Target, large ribosomal subunit protein bL27: MAHKKAGGSKARQKSRVAGKRLGVKVGSGQKITTGSIIIRQRGRNIAPGPGARLGRDFTIFAAREGKVAFKTKLGKKYVSVS

Starting binder, a 117-residue nanobody (VHH): QVQLAESGGGLVQPGGSLRLSCSASGGISGIDLMGWYRQAPGKQRELVASINMDRSGNTNYADSVKGRFTISRDNVEKRVYLEMNNLKPEDTAVYYCNAFKNLVHYWGQGTQVTVSS

Here is the predicted structure of the unmutated complex.
């Protein structure tokens, strides 16, 4: 709470879940399950590829079980789960 | 750019132990993960163990090394360690330290681990 200025990301939530910090949460080659969070980001710096999905807060999570791979194609960065 | 230096590889008998060390230098602010990958001749480089460099310090291990290998870190000095116990011939490979920052992998030069009688 105190480390954020008012209301930018708001906010008006009844409680804030600890651990919702930005950053990459799993690395290339790591085996994960459906629903696992891969990266928390503020905007669309990386896009979801096959086996990954983008949430409303720009979090990317696994849409299937598999190994994570971070890739670049035509200058765009994306993450897949295969 | 992030620069990585590994040490601690060598020749060891089956059932033996080794401890690998890696230090990061250069642009070390903002590293998301550090860890170890390995590559045996004729095979693809595979994840061995990783540790998050955020407050969580969460660890992850390949299934083949769980219970035998332990990754740990010094987050202040940006160092990681891999303690390898009960080593097997199939653990023979070049081990690479890795740092993941700004969606880019940085690699060390690698250190050879050989498990053979």
């Amino acid at each position: 709470m105190a480390h954020k200025k008012a209301g930018g990301s708001k906010a008006r939530q009844k409680s804030r879940v600890a651990g919702k910090r930005l950053g990459v949460k799993v690395g290339s080659g790591q085996k994960i399950t459906t629903g696992s969070i891969i990266i928390r980001q503020r905007g669309r710096n990386i896009a979801p590829g096959p086996g990954a999905r983008l949430g409303r807060d720009f979090t990317i999570f696994a849409a299937r079980e598999g190994k994570v791979a971070f890739k670049t194609k035509l200058g765009k960065k994306y993450v897949s789960v295969s | 750019q992030v620069q990585l230096a590994e040490s601690g590889g060598g020749l060891v008998q089956p059932g033996g132990s080794l401890r690998l060390s890696c230090s990061a230098s250069g642009g070390i602010s903002g590293i998301d993960l550090m860890g170890w990958y390995r590559q045996a001749p004729g095979k693809q480089r595979e994840l061995v163990a990783s540790i998050n460099m955020d407050r969580s310090g969460n660890t992850n291990y390949a299934d083949s090394v769980k219970g035998r290998f332990t990754i740990s870190r010094d987050n202040v000095e940006k160092r990681v360690y891999l303690e390898m116990n009960n080593l097997k011939p199939e653990d023979t490979a070049v081990y690479y330290c890795n740092a993941f920052k700004n969606l880019v992998h940085y690699w060390g030069q690698g250190t050879q681990v050989t498990v053979s009688s």

The site on the target comprised a loop running from Val24 to Ser28, nearby Arg21, Ile39 and Ile46, and strand residues including Gly29, Gln30, Phe70 and Lys77. The starting nanobody met it with all three CDRs and with framework residues Tyr37, Leu47, Asn60 and Asp63. Numbering is sequential along each chain and follows no antibody scheme.

All structures and outcomes here were computed, and would need confirming by experiment. Each variant was made from the reference, the best design up to that point, and compared with it.

## Variant 1

With Leu33 to Ser, Ser50 to Gln and Arg55 to Trp, binding was predicted to be far poorer than the starting design's. No reliable complex emerged. Leu33, in CDR1, had rested against the target's Val24, Val26 and Gly27, a nonpolar surface that a small polar serine would cover poorly. In CDR2, Ser50 had only grazed target Gln30, and Arg55 had sat near target Arg21. No single replacement could be blamed.

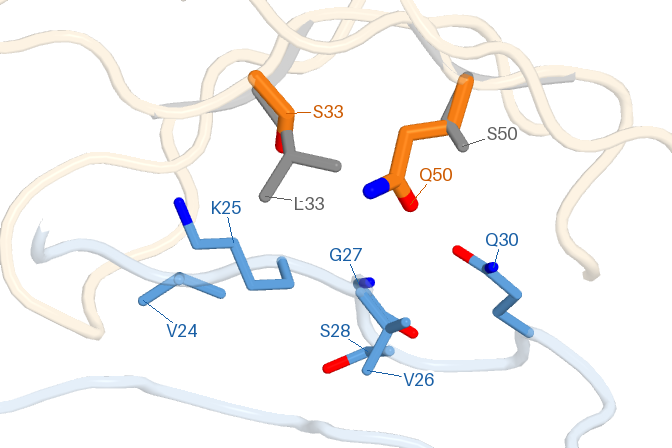
Leu33 to Ser and Ser50 to Gln, overlaid on the earlier pose near target Val24 to Ser28 and Gln30, with old side chains gray, new ones orange and target residues blue. Throughout, dashed lines are the polar contacts of just the one model drawn; some don't hold up in repeat predictions, and the text doesn't count them.

## Variant 2

For Ser50 to Trp, Asn52 to Ser and Phe100 to Leu, binding was expected to be stronger than the reference's. Trp50 lay across the target's Lys25, Val26, Gly27 and Gln30 and hydrogen-bonded to Gln30. A broad, flat ring suits the exposed backbone around a glycine, and indole also offers a hydrogen-bond donor. Leu100, in CDR3, kept the contacts with target Val24 and Phe70, while Leu103 gained target Ile39.

Ser52 gave up the asparagine's hydrogen bond to the Lys25 backbone, binder Asp54 lost its salt bridge to Lys25, and Leu33 drew away from Val26 and Gly27. Trp50 was a plausible source of the net gain, though it was not isolated. All three replacements were carried forward.

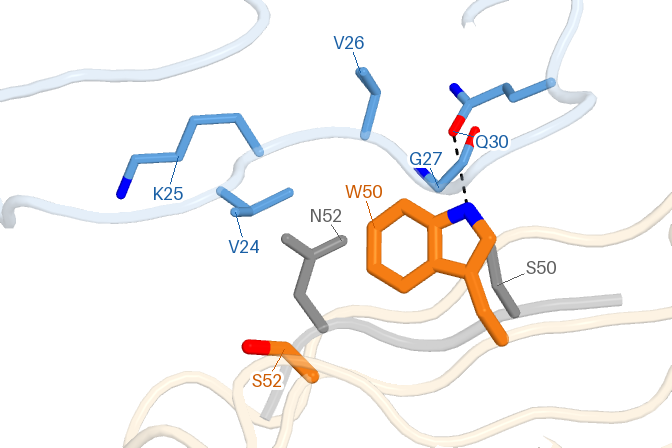
Ser50 to Trp and Asn52 to Ser beside target Val24 to Gly27 and Gln30.

## Variant 3

Asp32 to Lys, Leu103 to Val and His105 to Thr were computed together, and the outcome was strongly negative for binding. The variant could not be placed with confidence. Asp32, in CDR1, had touched target Val24. In CDR3, Leu103 had reached target Ile39, Ile46, Phe70 and Lys77, and His105 had lain against Ser28. Valine may have been too short for that largely hydrophobic patch, and lysine added positive charge facing a basic target, but these effects could not be separated.

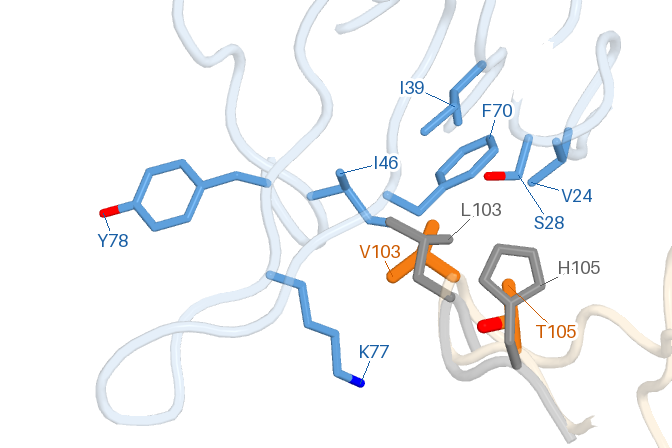
Leu103 to Val and His105 to Thr, with target Ser28, Ile39, Ile46, Phe70 and Lys77.

## Variant 4

His105 to Tyr was examined alone, and predicted binding was greatly diminished. With no dependable pose, the cause could only be inferred: the histidine's compact, polar ring may have fitted beside target Ser28 in a way that the longer tyrosine could not.

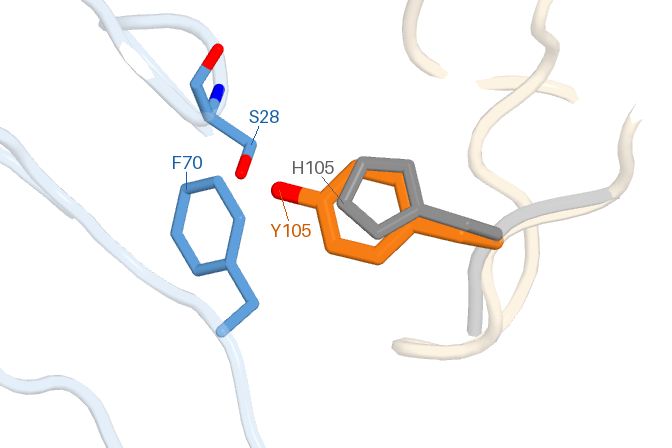
His105 to Tyr overlaid on the earlier pose, near target Ser28 and Phe70.

## Variant 5

In the calculation, Trp50 to Phe appeared to compromise binding severely, leaving no well-defined complex. Phenylalanine is still aromatic, but it offers less surface to the target's Lys25 to Gly27 stretch and cannot hydrogen-bond to Gln30. The tryptophan's size, its donor or both seemed to matter.

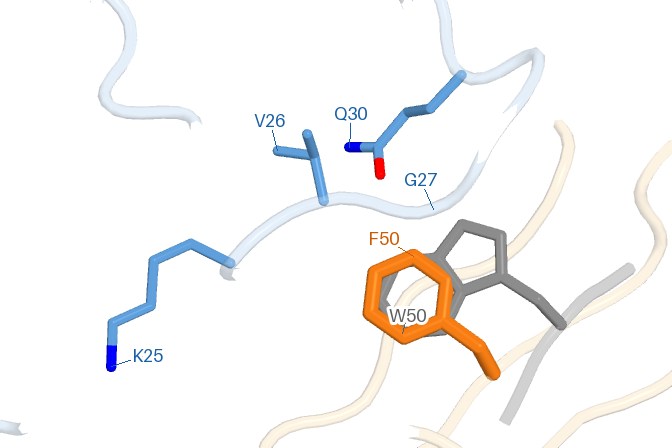
Trp50 to Phe beside target Lys25, Val26, Gly27 and Gln30.

## Variant 6

With Trp50 to Asn, Arg55 to Asp and His105 to Leu, the modelled interaction suffered badly. The binding arrangement was uncertain. Asparagine can donate a hydrogen bond but lacks the ring that had covered the target loop, and leucine removed the polar group beside target Ser28. Any attraction between Asp55 and target Arg21 was not enough to rescue the combination.

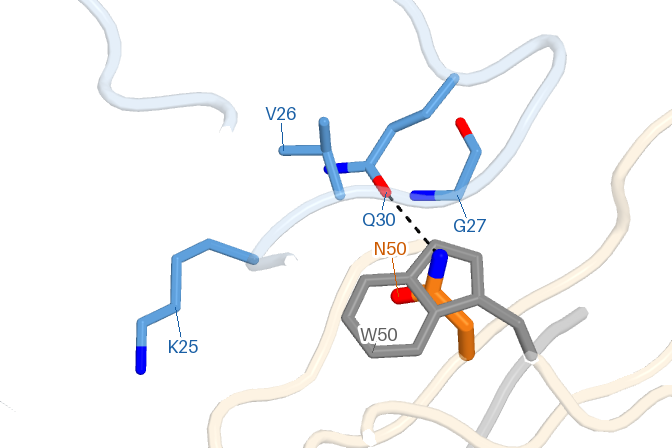
Trp50 to Asn beside target Lys25, Val26, Gly27 and Gln30.

## Variant 7

With Leu100 to Phe, restoring the starting residue, binding was judged likely to be better. Both side chains contacted target Val24 and Phe70, and Leu103 actually lost its contact with Ile39, so the contacts alone did not explain the gain. An aromatic ring may have filled the space against Phe70 more snugly. The result also suggested that variant 2 had improved despite its leucine. This design became the reference.

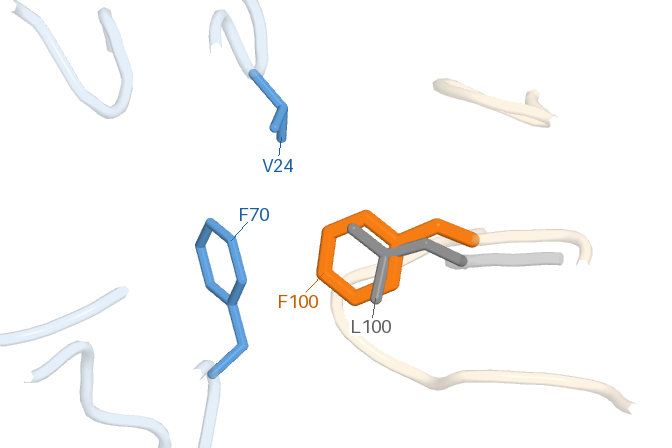
Leu100 to Phe with target Val24 and Phe70.

## Variant 8

For Trp50 to Leu, Arg55 to Glu and Phe100 to Asp, binding was expected to be much weaker than the reference's. Leu50 reached only Gly27 on the target, and Asp100 left Phe70 and scarcely met Val24. Binder Asn102 and Leu103 lost their hold on target Lys77, and Tyr37 no longer pressed against Ser28.

Salt bridges did form, from Glu55 to target Arg21 and from Asp54 to target Lys25, along with some new nonpolar contacts. These apparently could not make up for removing both aromatic side chains.

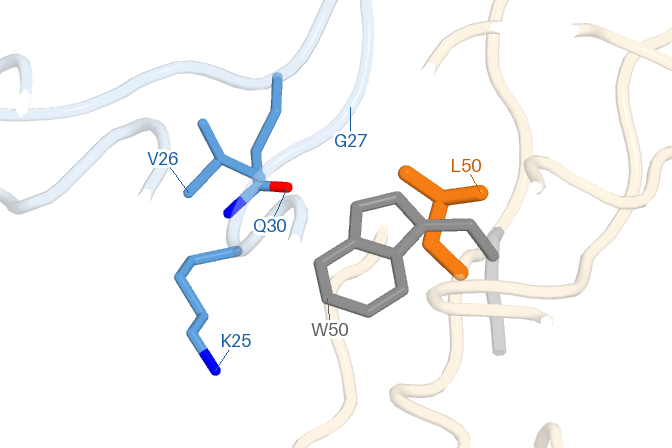
Trp50 to Leu beside target Lys25, Val26, Gly27 and Gln30.

## Variant 9

Asn102 to Trp, in CDR3, was computed against the reference and came out negative for binding. The backbone of Asn102 had hydrogen-bonded to target Lys77, whereas Trp102 only brushed that residue. The bulky ring probably shifted the loop without finding a surface of its own.

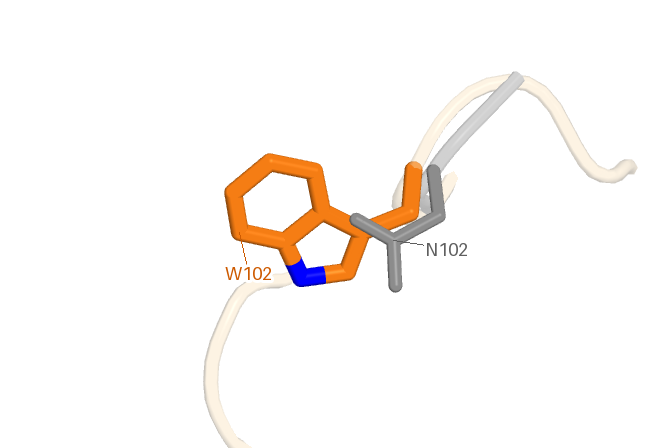
Asn102 to Trp, with no target residue close enough to be drawn.

## Variant 10

When Leu103 to Asp was examined, predicted binding fell sharply. No trustworthy pose was found. The leucine had nestled against target Ile46, Phe70 and Lys77. Although aspartate might pair with a lysine, burying its charge beside isoleucine and phenylalanine would be costly, which suggested that this patch called for a nonpolar partner.

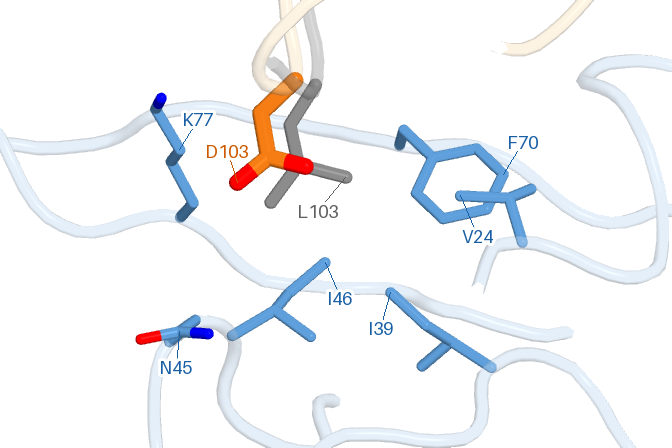
Leu103 to Asp overlaid on the earlier pose, near target Ile39, Ile46, Phe70 and Lys77.

## Variant 11

Together, Leu33 to Trp, Trp50 to Asn and Leu103 to Arg appeared to weaken computed binding drastically. The complex was too uncertain to read. The variant added bulk where Leu33 had only skimmed the target loop, removed the ring at position 50, and aimed a positive charge at the hydrophobic patch beside target Lys77. Any of these could have contributed.

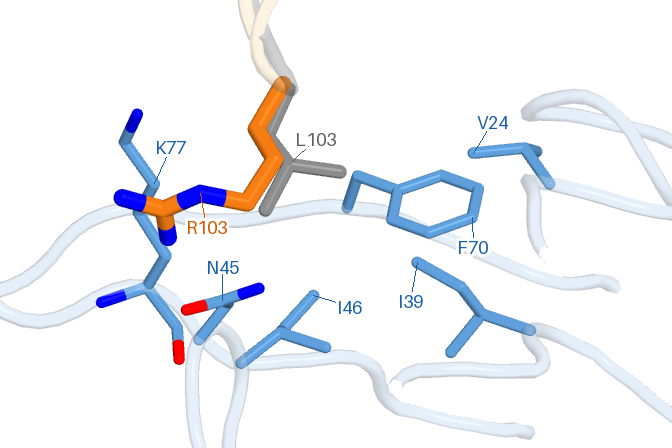
Leu103 to Arg overlaid on the earlier pose, near target Ile39, Ile46, Phe70 and Lys77.

## Variant 12

With Leu103 to Trp, the modelled interaction benefited. Trp103 kept the contacts with target Ile46, Phe70 and Lys77, extended to Val24, Ile39 and Lys71, and hydrogen-bonded to the backbone of Lys71 and Tyr78. The patch seemed to have room for a larger hydrophobic group, with strand backbone available for polar contacts at its edge.

Binder Asn102 now bonded to Lys77 through its side chain instead of its backbone, and His105 lost a hydrogen bond to target Ser28. The replacement was carried into the new reference.

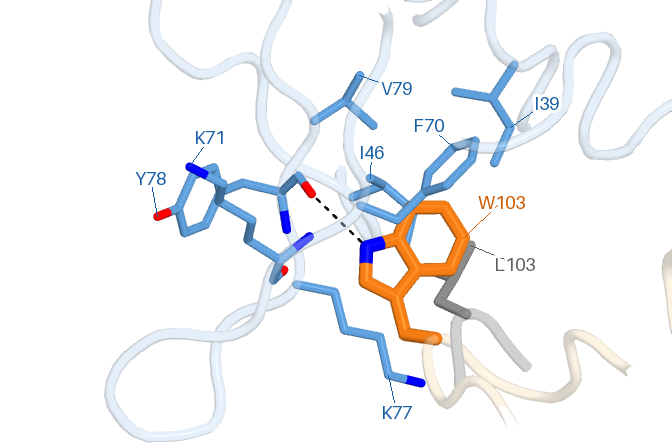
Leu103 to Trp among target Ile39, Ile46, Phe70, Lys71, Lys77 and Tyr78.

## Variant 13

With Trp50 to Phe, Phe100 to Ile and Asn102 to Ser, binding was predicted to be far poorer. On the target, Phe50 retained only Gly27, Ile100 kept Val24 but lost Phe70, and Ser102 made no lasting contact. Trp103, though unchanged, lost Val24 and its hydrogen bonds to the target backbone, suggesting that its fit depended on the rest of the interface. New contacts from binder Asp32 to target Gly23 and Val24 did not compensate.

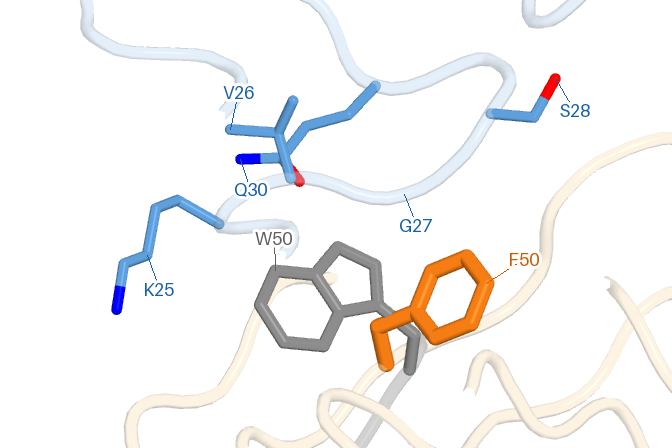
Trp50 to Phe beside target Lys25 to Ser28 and Gln30.

## Variant 14

For Met53 to Ser, in CDR2, binding was expected to be on par with the reference's. Neither side chain touched the target consistently, which probably explained why so different a residue was tolerated. The reference kept Met53.

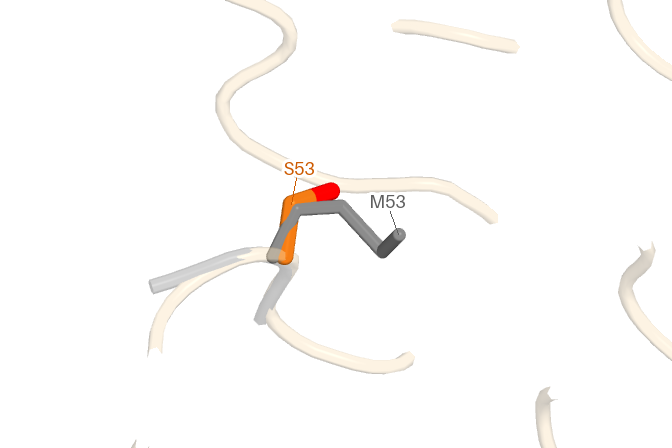
Met53 to Ser, with no target residue near enough to be drawn.

## Variant 15

Phe100 to Asn was computed next, with a strongly negative outcome for binding. The variant had no convincing pose. A small polar amide would be a poor partner for target Val24 and Phe70, in keeping with the preference for phenylalanine over leucine at this position.

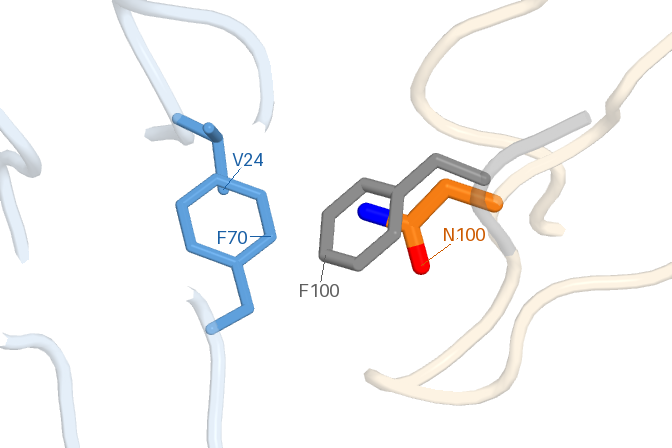
Phe100 to Asn with target Val24 and Phe70.

## Variant 16

Leu33 to Trp, Arg55 to Ser and Phe100 to Val were examined together, and predicted binding was much reduced. No position on the target was well supported. Serine removed the like-charge pairing with target Arg21, but valine probably fell short of Phe70, and Trp33 may have crowded the target loop. Their separate shares remained unknown.

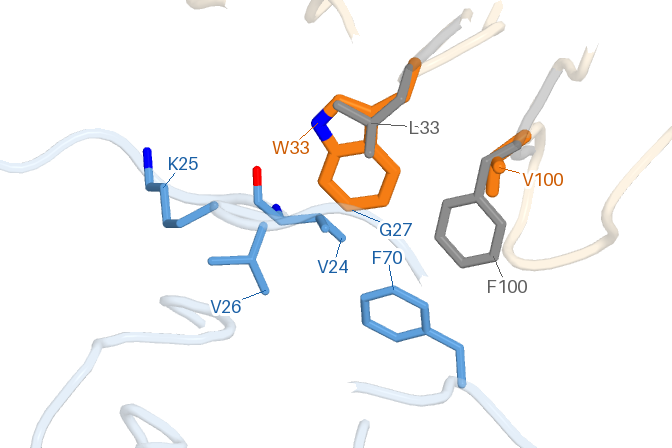
Leu33 to Trp and Phe100 to Val overlaid on the earlier pose, near target Val24 to Gly27 and Phe70.

## Variant 17

In the calculation, Arg55 to Gln appeared neutral for binding. Arg55 had placed a positive charge close to target Arg21, whereas Gln55 rested against that residue and hydrogen-bonded to it. The more agreeable chemistry brought no clear gain, perhaps because water screened this edge of the interface. The reference kept Arg55.

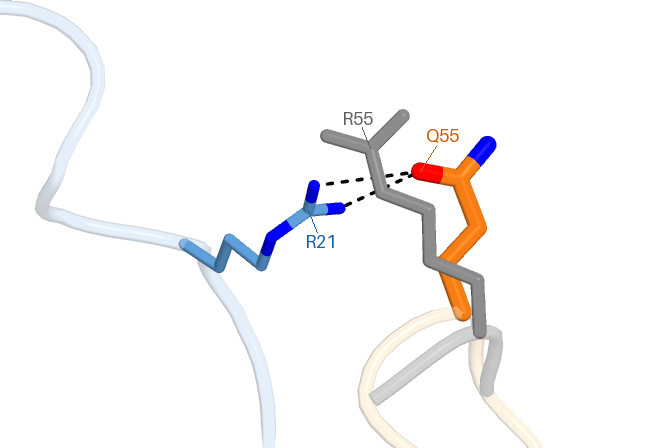
Arg55 to Gln beside target Arg21.

## The best design

Variant 12 was the best overall: QVQLAESGGGLVQPGGSLRLSCSASGGISGIDLMGWYRQAPGKQRELVAWISMDRSGNTNYADSVKGRFTISRDNVEKRVYLEMNNLKPEDTAVYYCNAFKNWVHYWGQGTQVTVSS

It differed from the start by Ser50 to Trp, Asn52 to Ser and Leu103 to Trp. Its predicted binding was far better than the starting design's, and its interface was modelled with confidence.

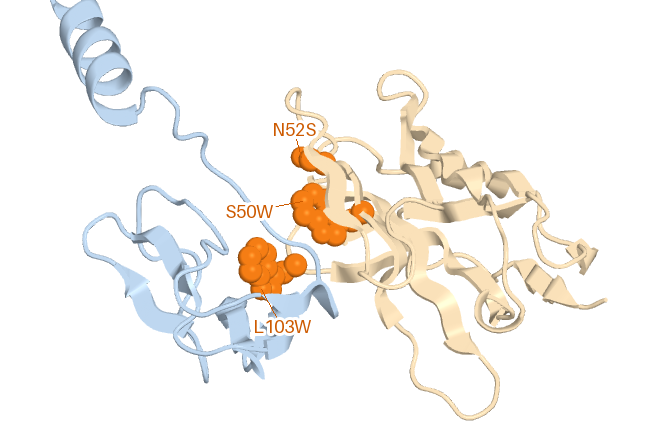
The final complex, with the target pale blue, the binder pale orange and the side chains that differ from the start as orange spheres.

## What this target wanted from a binder

The predictions favored three aromatic anchors on the binder. Position 50 suited tryptophan, covering target Lys25 to Gly27 and hydrogen-bonding to Gln30; even phenylalanine fell far short. Position 100 suited phenylalanine, against target Val24 and Phe70. Position 103 suited tryptophan, filling the patch around Ile39, Ile46 and Phe70 while bonding to strand backbone. In support, Asn102 held target Lys77, and framework Tyr37, Leu47 and Asn60, which were never varied, met target Ser28 to Gln30.

The predictions argued against smaller or charged residues at the anchors, and against added bulk at positions 102 and 105, where asparagine and histidine were best kept. Ser53 and Gln55 were tolerated without benefit. Despite the target's many basic residues, no variant that added an acidic side chain improved, though each also disturbed an anchor. The computed gains came with close-fitting aromatic surface, supported by hydrogen bonds.